The target was prokineticin 2 from Myotis, with this sequence: ACNDDFQCVGNTCCAVSIWIRGLRLCTPMGRAGDSCHPRSRKVPFFGRRMLHTCPCMPGLACSRAAVNRFVCLARK

The starting binder was a nanobody, numbered here sequentially along its chain: QVQLQESGGGLVQAGGSLRLSCAASGNFFRHYGTGWYRQAPGKEREFVAGIINGGIYYADSVKGRFTISRDNAKNTVYLQMNSLKPEDTAVYYCAAHDLFTDEWYWGQGTQVTVSS

Folding the sequences together gives this model.
């Protein structure tokens, strides 16, 4: 379990678990083709992430693939 | 917008194995968090196993005994249950979570009964 991103190592962030209410888990950053949320940017030190997914890996952007569907894709 | 249908439940003796399947209909199934919950009589529904963006998660009570997998080509999620115990007896529900809308979709459930 975690409370903020500083407790997570590597290419992970502290995201809200969809599985267990009240739990936050160190979760992998989005890889190419992974689902993402367009407002998933890393939260400043004073805020806590309220989303279930992490931002995309460096070099990827969270791009719209369809209505209400966003995926991590290479920039440009 | 997704419909889920479980199969593979039944009666099995303790120590045995069972494989549950969950077939999904609807577009974009691969973009949902998908998994399994279970509910025993008189108890609250509890998380069993789930997959989201290739991440796999298990409840402590099943870790090492159950394996979740997903076949995106078949729009199907599986739960392989090994070393079954009487306390695994429950109705098992397939679940899908739309990561953008935060909506949940549930199957009707399949009964798993483990006898001693």
């Amino acid at each position: 379990a975690c409370n903020d991103d500083f407790q997570c190592v590597g290419n992970t962030c502290c995201a809200v678990s969809i599985w267990i209410r009240g739990l936050r888990l160190c979760t992998p950053m989005g890889r190419a083709g992974d689902s993402c949320h367009p407002r998933s940017r890393k939260v400043p030190f004073f805020g806590r992430r309220m989303l279930h997914t992490c931002p995309c890996m460096p070099g990827l952007a969270c791009s719209r693939a369809a209505v209400n569907r966003f995926v991590c894709l290479a920039r440009k | 917008q997704v419909q889920l249908q479980e199969s593979g439940g039944g009666l099995v003796q303790a120590g045995g194995s069972l494989r549950l399947s969950c077939a999904a209909s609807g577009n974009f199934f691969r973009h949902y968090g998908t998994g399994w919950y279970r509910q025993a009589p008189g108890k609250e529904r509890e998380f069993v196993a789930g997959i989201i963006n290739g991440g796999i998660y298990y409840a402590d009570s099943v870790k090492g005994r159950f394996t979740i997998s997903r076949d995106n080509a078949k729009n199907t999620v599986y739960l392989q249950m090994n070393s079954l115990k009487p306390e695994d007896t429950a109705v098992y529900y397939c679940a899908a979570h739309d990561l953008f809308t935060d909506e949940w979709y549930w199957g009707q459930g399949t009964q798993v009964t483990v006898s001693s």

None of these binders was made or assayed, so all structures and effects on binding are predictions.

## Round 1: G50W+D98Q+T101S

In the starting design, which served as the first reference, Gly50 in CDR2 grazed target Trp19. In CDR3, Asp98 formed a salt bridge with target Arg69, and Thr101 lightly touched target Asn68. The triple mutant underperformed severely in silico and could not be placed reliably on the target. A bulky side chain at position 50 may have crowded Trp19, and glutamine lacks the charge for a salt bridge, but these effects could not be separated.

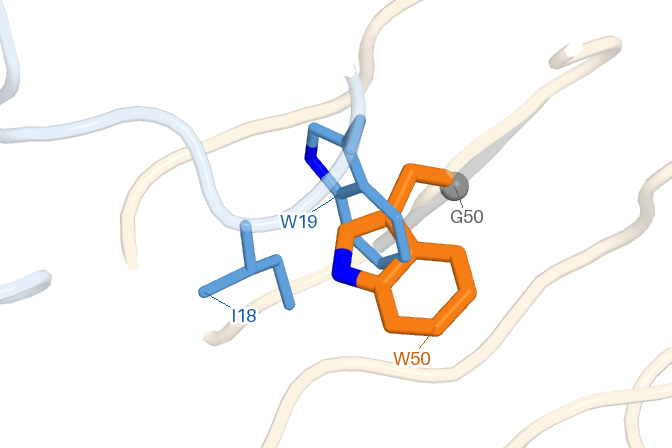
G50W laid onto the reference pose near target Ile18 and Trp19, with the old side chain gray, the new one orange and target residues blue. Dashes in these pictures mark polar contacts in a single prediction; the description keeps to bonds found in a majority of the models.

## Round 2: H31N+T34I+G35V

All three mutations lay in CDR1, where His31 hydrogen-bonded to target Ser35 and rested against Arg69, while binder Thr34 and Gly35 skirted target Trp19. Together they were predicted to destabilize the complex greatly. No dependable binding geometry emerged. The shorter asparagine may have lost the histidine's contacts, or the branched valine may have needed space that glycine had left open.

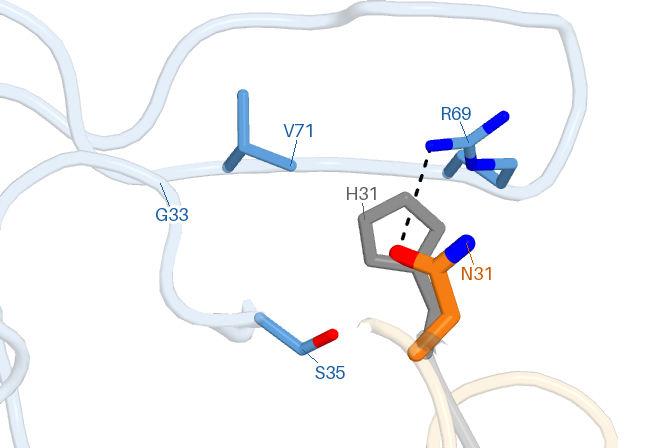
H31N with target Gly33, Ser35, Arg69 and Val71.

## Round 3: Y32F+N53M+Y57I

Binder Tyr32 made a hydrogen bond to target Arg69. In CDR2, Asn53 lay against target Asp34 and hydrogen-bonded to the Ser35 backbone, while binder Tyr57 covered target Trp19 and Leu25. This variant underperformed the reference by a wide margin in silico, and its position on the target was uncertain. Each mutation removed a polar group, so lost hydrogen bonds were a plausible cause.

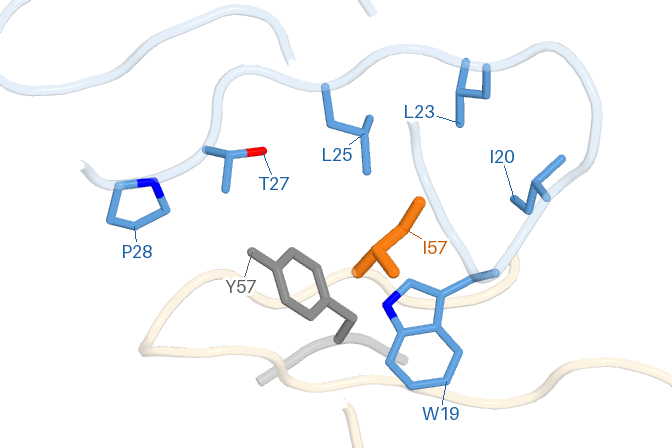
Y57I among target residues including Trp19, Ile20 and Leu25.

## Round 4: F29L+H97F+F100I

Phe29 in CDR1 had no consistent contact with the target. In CDR3, His97 leaned on target Ile18, and Phe100 sat against target His37, Pro38, Asn68 and Phe70. The combination outperformed the starting design in silico and became the reference.

Phe97 kept the Ile18 contact and also reached target His52. Ile100 gave up Pro38 but retained its other partners, and Leu29 stayed out of the interface. Elsewhere, binder His31 switched its hydrogen bond from target Ser35 to Arg69. A more hydrophobic ring beside Ile18 was a reasonable source of the gain, although no mutation could be credited alone.

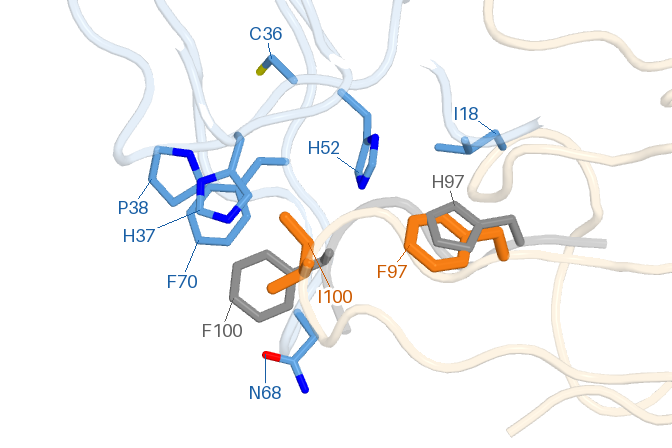
F100I and H97F with target residues including Ile18, His37, His52, Asn68 and Phe70.

## Round 5: G35I

This single mutation replaced the CDR1 glycine that just reached target Trp19. A large destabilization of the complex was predicted, and the variant had no reliable pose. The glycine's slight contact probably did not mean there was room to fill: the absence of a side chain may have been what let the target's indole ring approach.

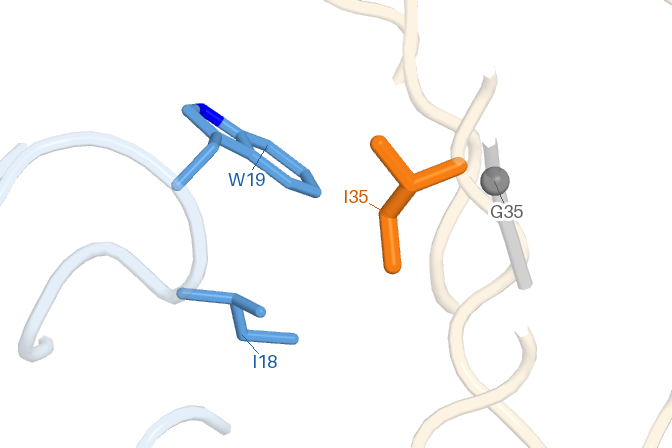
G35I beside target Ile18 and Trp19.

## Round 6: G50M+N53H+L99Q

Binder Gly50 bordered target Trp19, and binder Asn53 contacted target Asp34 and Ser35, with a hydrogen bond to the latter's backbone. Leu99 in CDR3 rested on target Thr53. In silico, the mutant underperformed heavily, leaving no trustworthy contacts to inspect. Methionine could have obstructed Trp19, histidine could have broken the hydrogen bond, and glutamine put a polar group in place of a nonpolar contact.

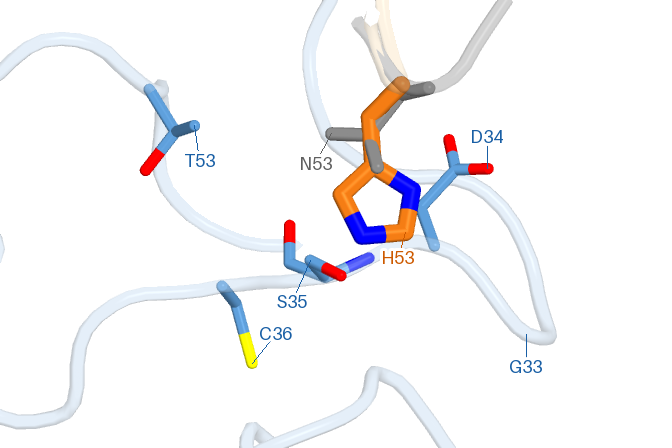
N53H overlaid on the reference pose, near target Asp34, Ser35, Cys36 and Thr53.

## Round 7: Y32D+I51V+W104V

In the current reference, binder Tyr32 had no steady partner, and Ile51 in CDR2 only brushed target Trp19. Trp104 in CDR3 packed against target Ile18 and Trp19. The mutations were predicted to destabilize the complex and were not kept.

Asp32 gained a salt bridge to target Arg69, but Val104 lost the tryptophan's contacts. Binder Phe97 exchanged target His52 for Trp19, and binder Leu99 parted from target Thr53. The likeliest reading was that a new charge pair could not repay the loss of a broad aromatic surface against the target's hydrophobic loop.

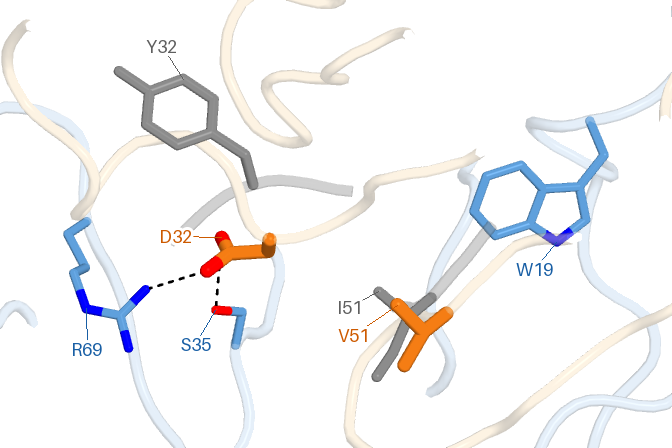
Y32D and I51V with target Trp19, Ser35 and Arg69.

## Round 8: F28D+T34V+G54S

Neither Phe28 in CDR1 nor Gly54 in CDR2 touched the target consistently in the reference, and binder Thr34 made only glancing contact with target Trp19. The variant performed about as well as the reference in silico and did not replace it. Asp28 found no partner, Val34 behaved like the threonine, and Ser54 came just within reach of target Pro28, Arg31 and Asp34. These positions appeared peripheral enough to accept the changes.

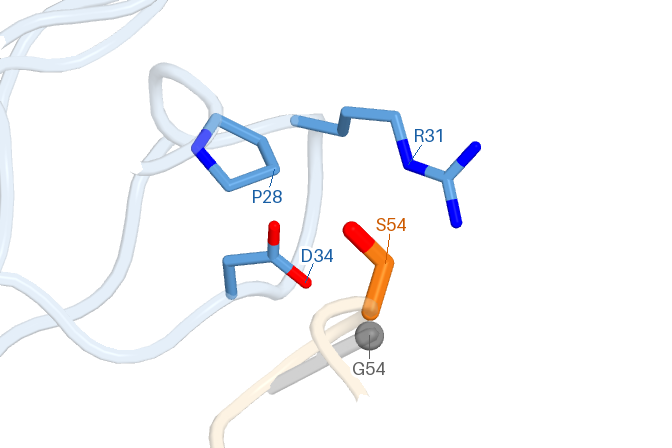
G54S near target Pro28, Arg31 and Asp34.

## Round 9: Y57L

The ring of binder Tyr57 lay against target Trp19 and Leu25. Exchanging it for leucine left the predicted stability essentially unchanged, and the reference kept tyrosine. Leu57 reached both partners, although binder Ile52 lost its packing with Trp19. The site seemed to need hydrophobic surface more than a ring or a hydroxyl group.

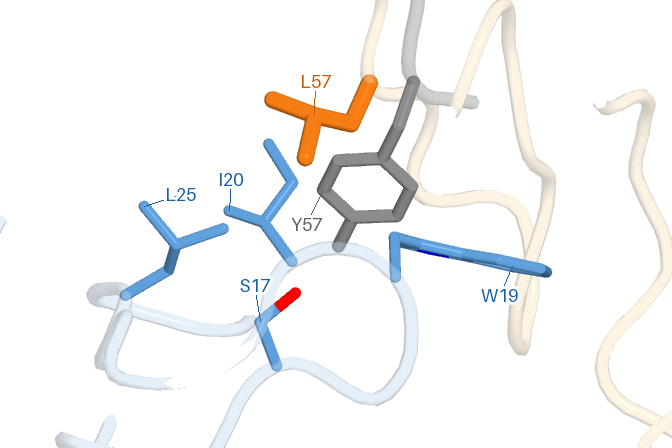
Y57L with target Ser17, Trp19, Ile20 and Leu25.

## Round 10: N27G

Asn27, in CDR1, made no lasting contact with the target. In silico, the glycine variant roughly matched the reference, which was retained. Gly27 was equally unengaged, and the hydrogen bond from binder His31 to target Arg69 disappeared. Its loss at no evident cost suggested that this bond contributed little, as is common where water can satisfy both partners.

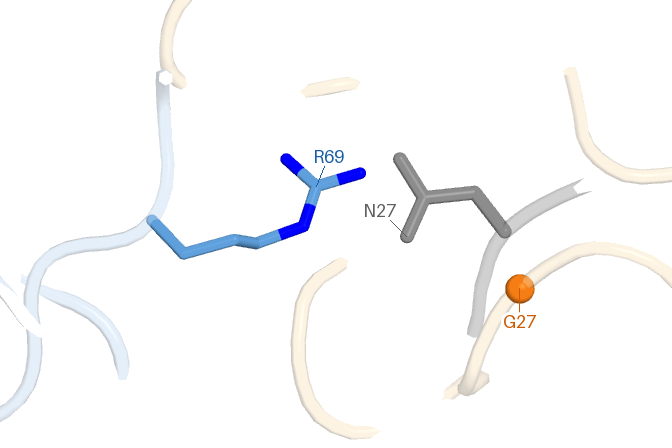
N27G shown with target Arg69.

## Round 11: G35A+G50T+I100F

Binder Gly35 and Gly50 both lay at the edge of target Trp19, while binder Ile100 contacted target His37, Asn68 and Phe70. The set was predicted to destabilize the complex strongly, and no convincing pose was found. Phenylalanine at position 100 had been compatible with the starting complex, so suspicion fell mainly on the glycine replacements. Even small side chains might crowd Trp19, though neither was examined alone.

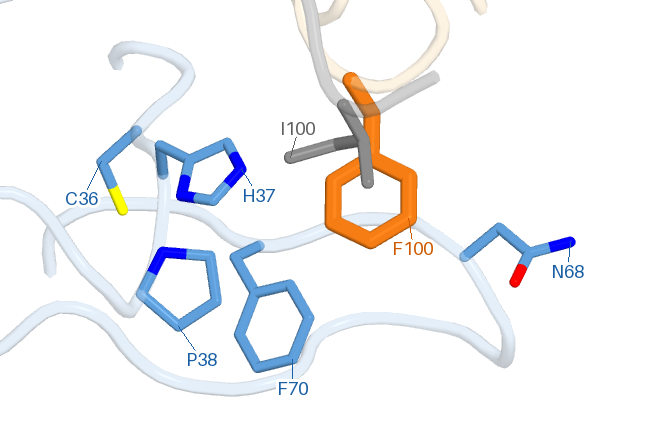
I100F with target Cys36, His37, Pro38, Asn68 and Phe70.

## Round 12: G35Y

Here an aromatic residue replaced binder Gly35, which made marginal contact with target Trp19. The mutant greatly underperformed the reference in silico. Its placement was too uncertain to show any stacking between the rings. With isoleucine and tyrosine each very costly on its own, lack of space was the simplest explanation.

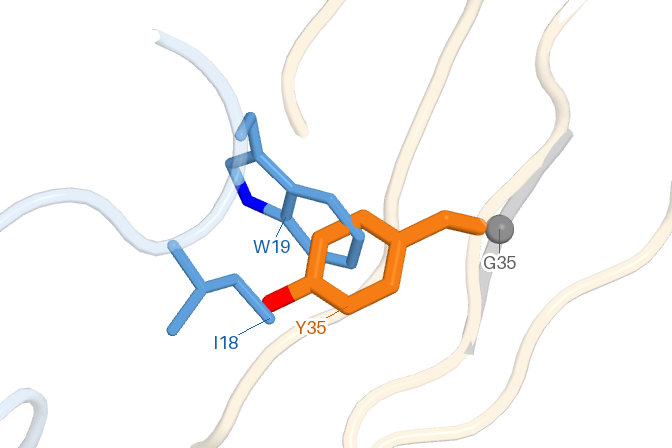
G35Y superimposed on the reference pose beside target Ile18 and Trp19.

## Round 13: F97Y

Binder Phe97 packed against target Ile18 and His52, and this mutation added a hydroxyl group to its ring. The complex was predicted to be about as stable as before, so phenylalanine stayed. Tyr97 preserved both contacts and formed a hydrogen bond to His52. That bond may only have repaid the cost of stripping water from the hydroxyl.

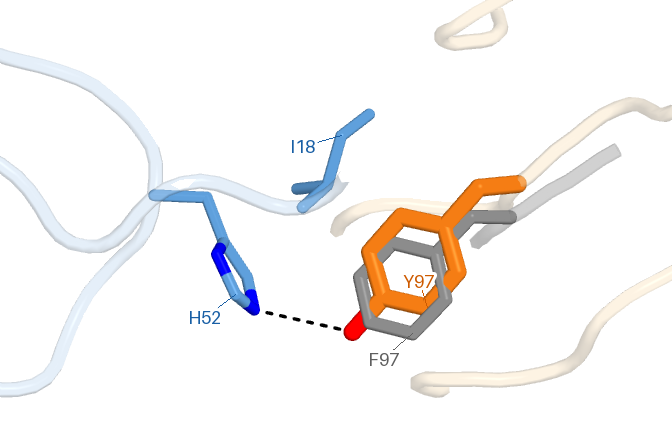
F97Y with target Ile18 and His52.

## Round 14: F97L

The same CDR3 phenylalanine, in contact with target Ile18 and His52, was changed to an aliphatic residue. This variant underperformed in silico. Leu97 still touched Ile18 but no longer reached His52, and binder Trp104 lost its packing against target Trp19. Hydrophobicity alone was apparently insufficient, and the longer, flat ring may also have supported the neighboring contacts.

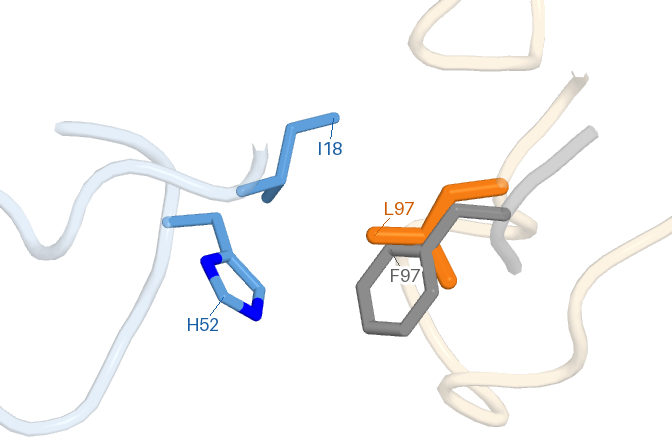
F97L with target Ile18 and His52.

## Round 15: G50F

Gly50 in CDR2, which lightly touched target Trp19, was now mutated by itself. Phenylalanine was predicted to destabilize the complex severely, and the binder could not be positioned with confidence. The result pointed to a shortage of room beside Trp19, consistent with the earlier combinations that carried tryptophan, methionine or threonine here.

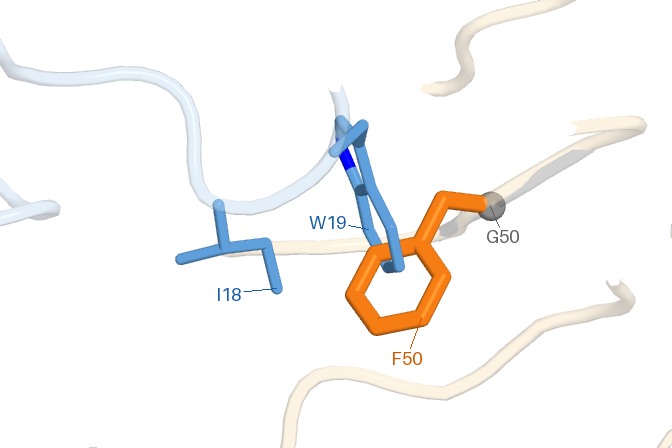
G50F laid onto the reference pose next to target Ile18 and Trp19.

## Round 16: L99I

Leu99 in CDR3 rested against target Thr53, and the mutation moved its branch point closer to the backbone without changing its size. The variant outperformed the reference in silico and replaced it. Ile99 kept Thr53 and added packing against target Ser35 and Cys36. In CDR2, Ile52 gained contact with target Ile18, and the Asn53 backbone formed a hydrogen bond to target Arg31. The new shape probably fitted this surface better and may have let CDR2 settle more closely.

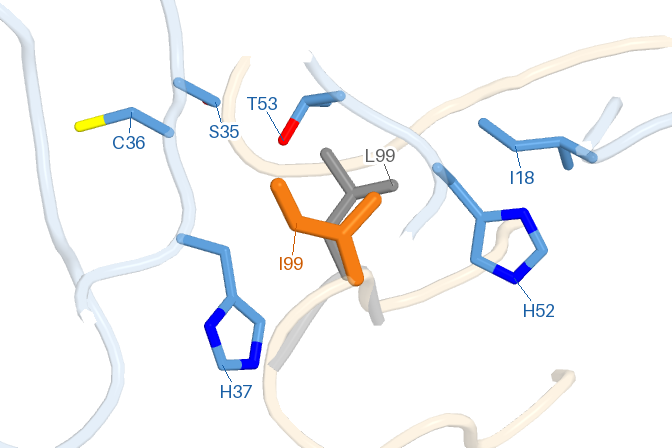
L99I among target residues including Ser35, Cys36 and Thr53.

## What the predictions favored

The best design carried F29L+H97F+L99I+F100I and far outperformed the starting nanobody in silico, with a moderately confident predicted interface. Its sequence was: QVQLQESGGGLVQAGGSLRLSCAASGNFLRHYGTGWYRQAPGKEREFVAGIINGGIYYADSVKGRFTISRDNAKNTVYLQMNSLKPEDTAVYYCAAFDIITDEWYWGQGTQVTVSS

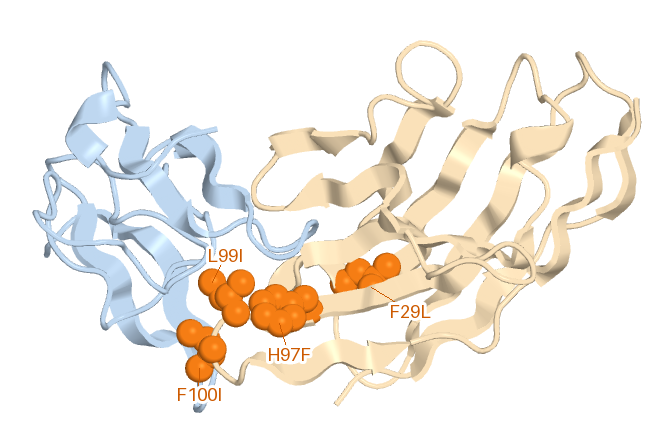
The whole final complex, with the target pale blue, the binder pale orange and the side chains that differ from the start as orange spheres.

The predictions favored a hydrophobic cradle for the target loop of Ile18, Trp19 and Ile20. Binder Phe47, Ile52, Tyr57, Phe97 and Trp104 supplied it, while framework Tyr37 hydrogen-bonded to the Trp19 backbone. Position 97 did best with phenylalanine or tyrosine, position 57 accepted leucine, and position 104 probably needed its large ring. Binder positions 35 and 50 were best left as glycine, since every variant that changed either fared far worse.

Along the neighboring target surface, the favored binder had Ile99 against Ser35, Cys36 and Thr53, and Ile100 against His37, Asn68 and Phe70, although only Ile99 was shown to help on its own. Binder Asn53 added hydrogen bonds to target Arg31 and Ser35 and seemed worth keeping, but it was never mutated alone.

Extra polar contacts to target Arg69 or His52 brought no evident gain in predicted stability. The changes to avoid were adding side chains at the two glycines beside target Trp19 and trimming the aromatic residues at binder position 97 and, probably, 104.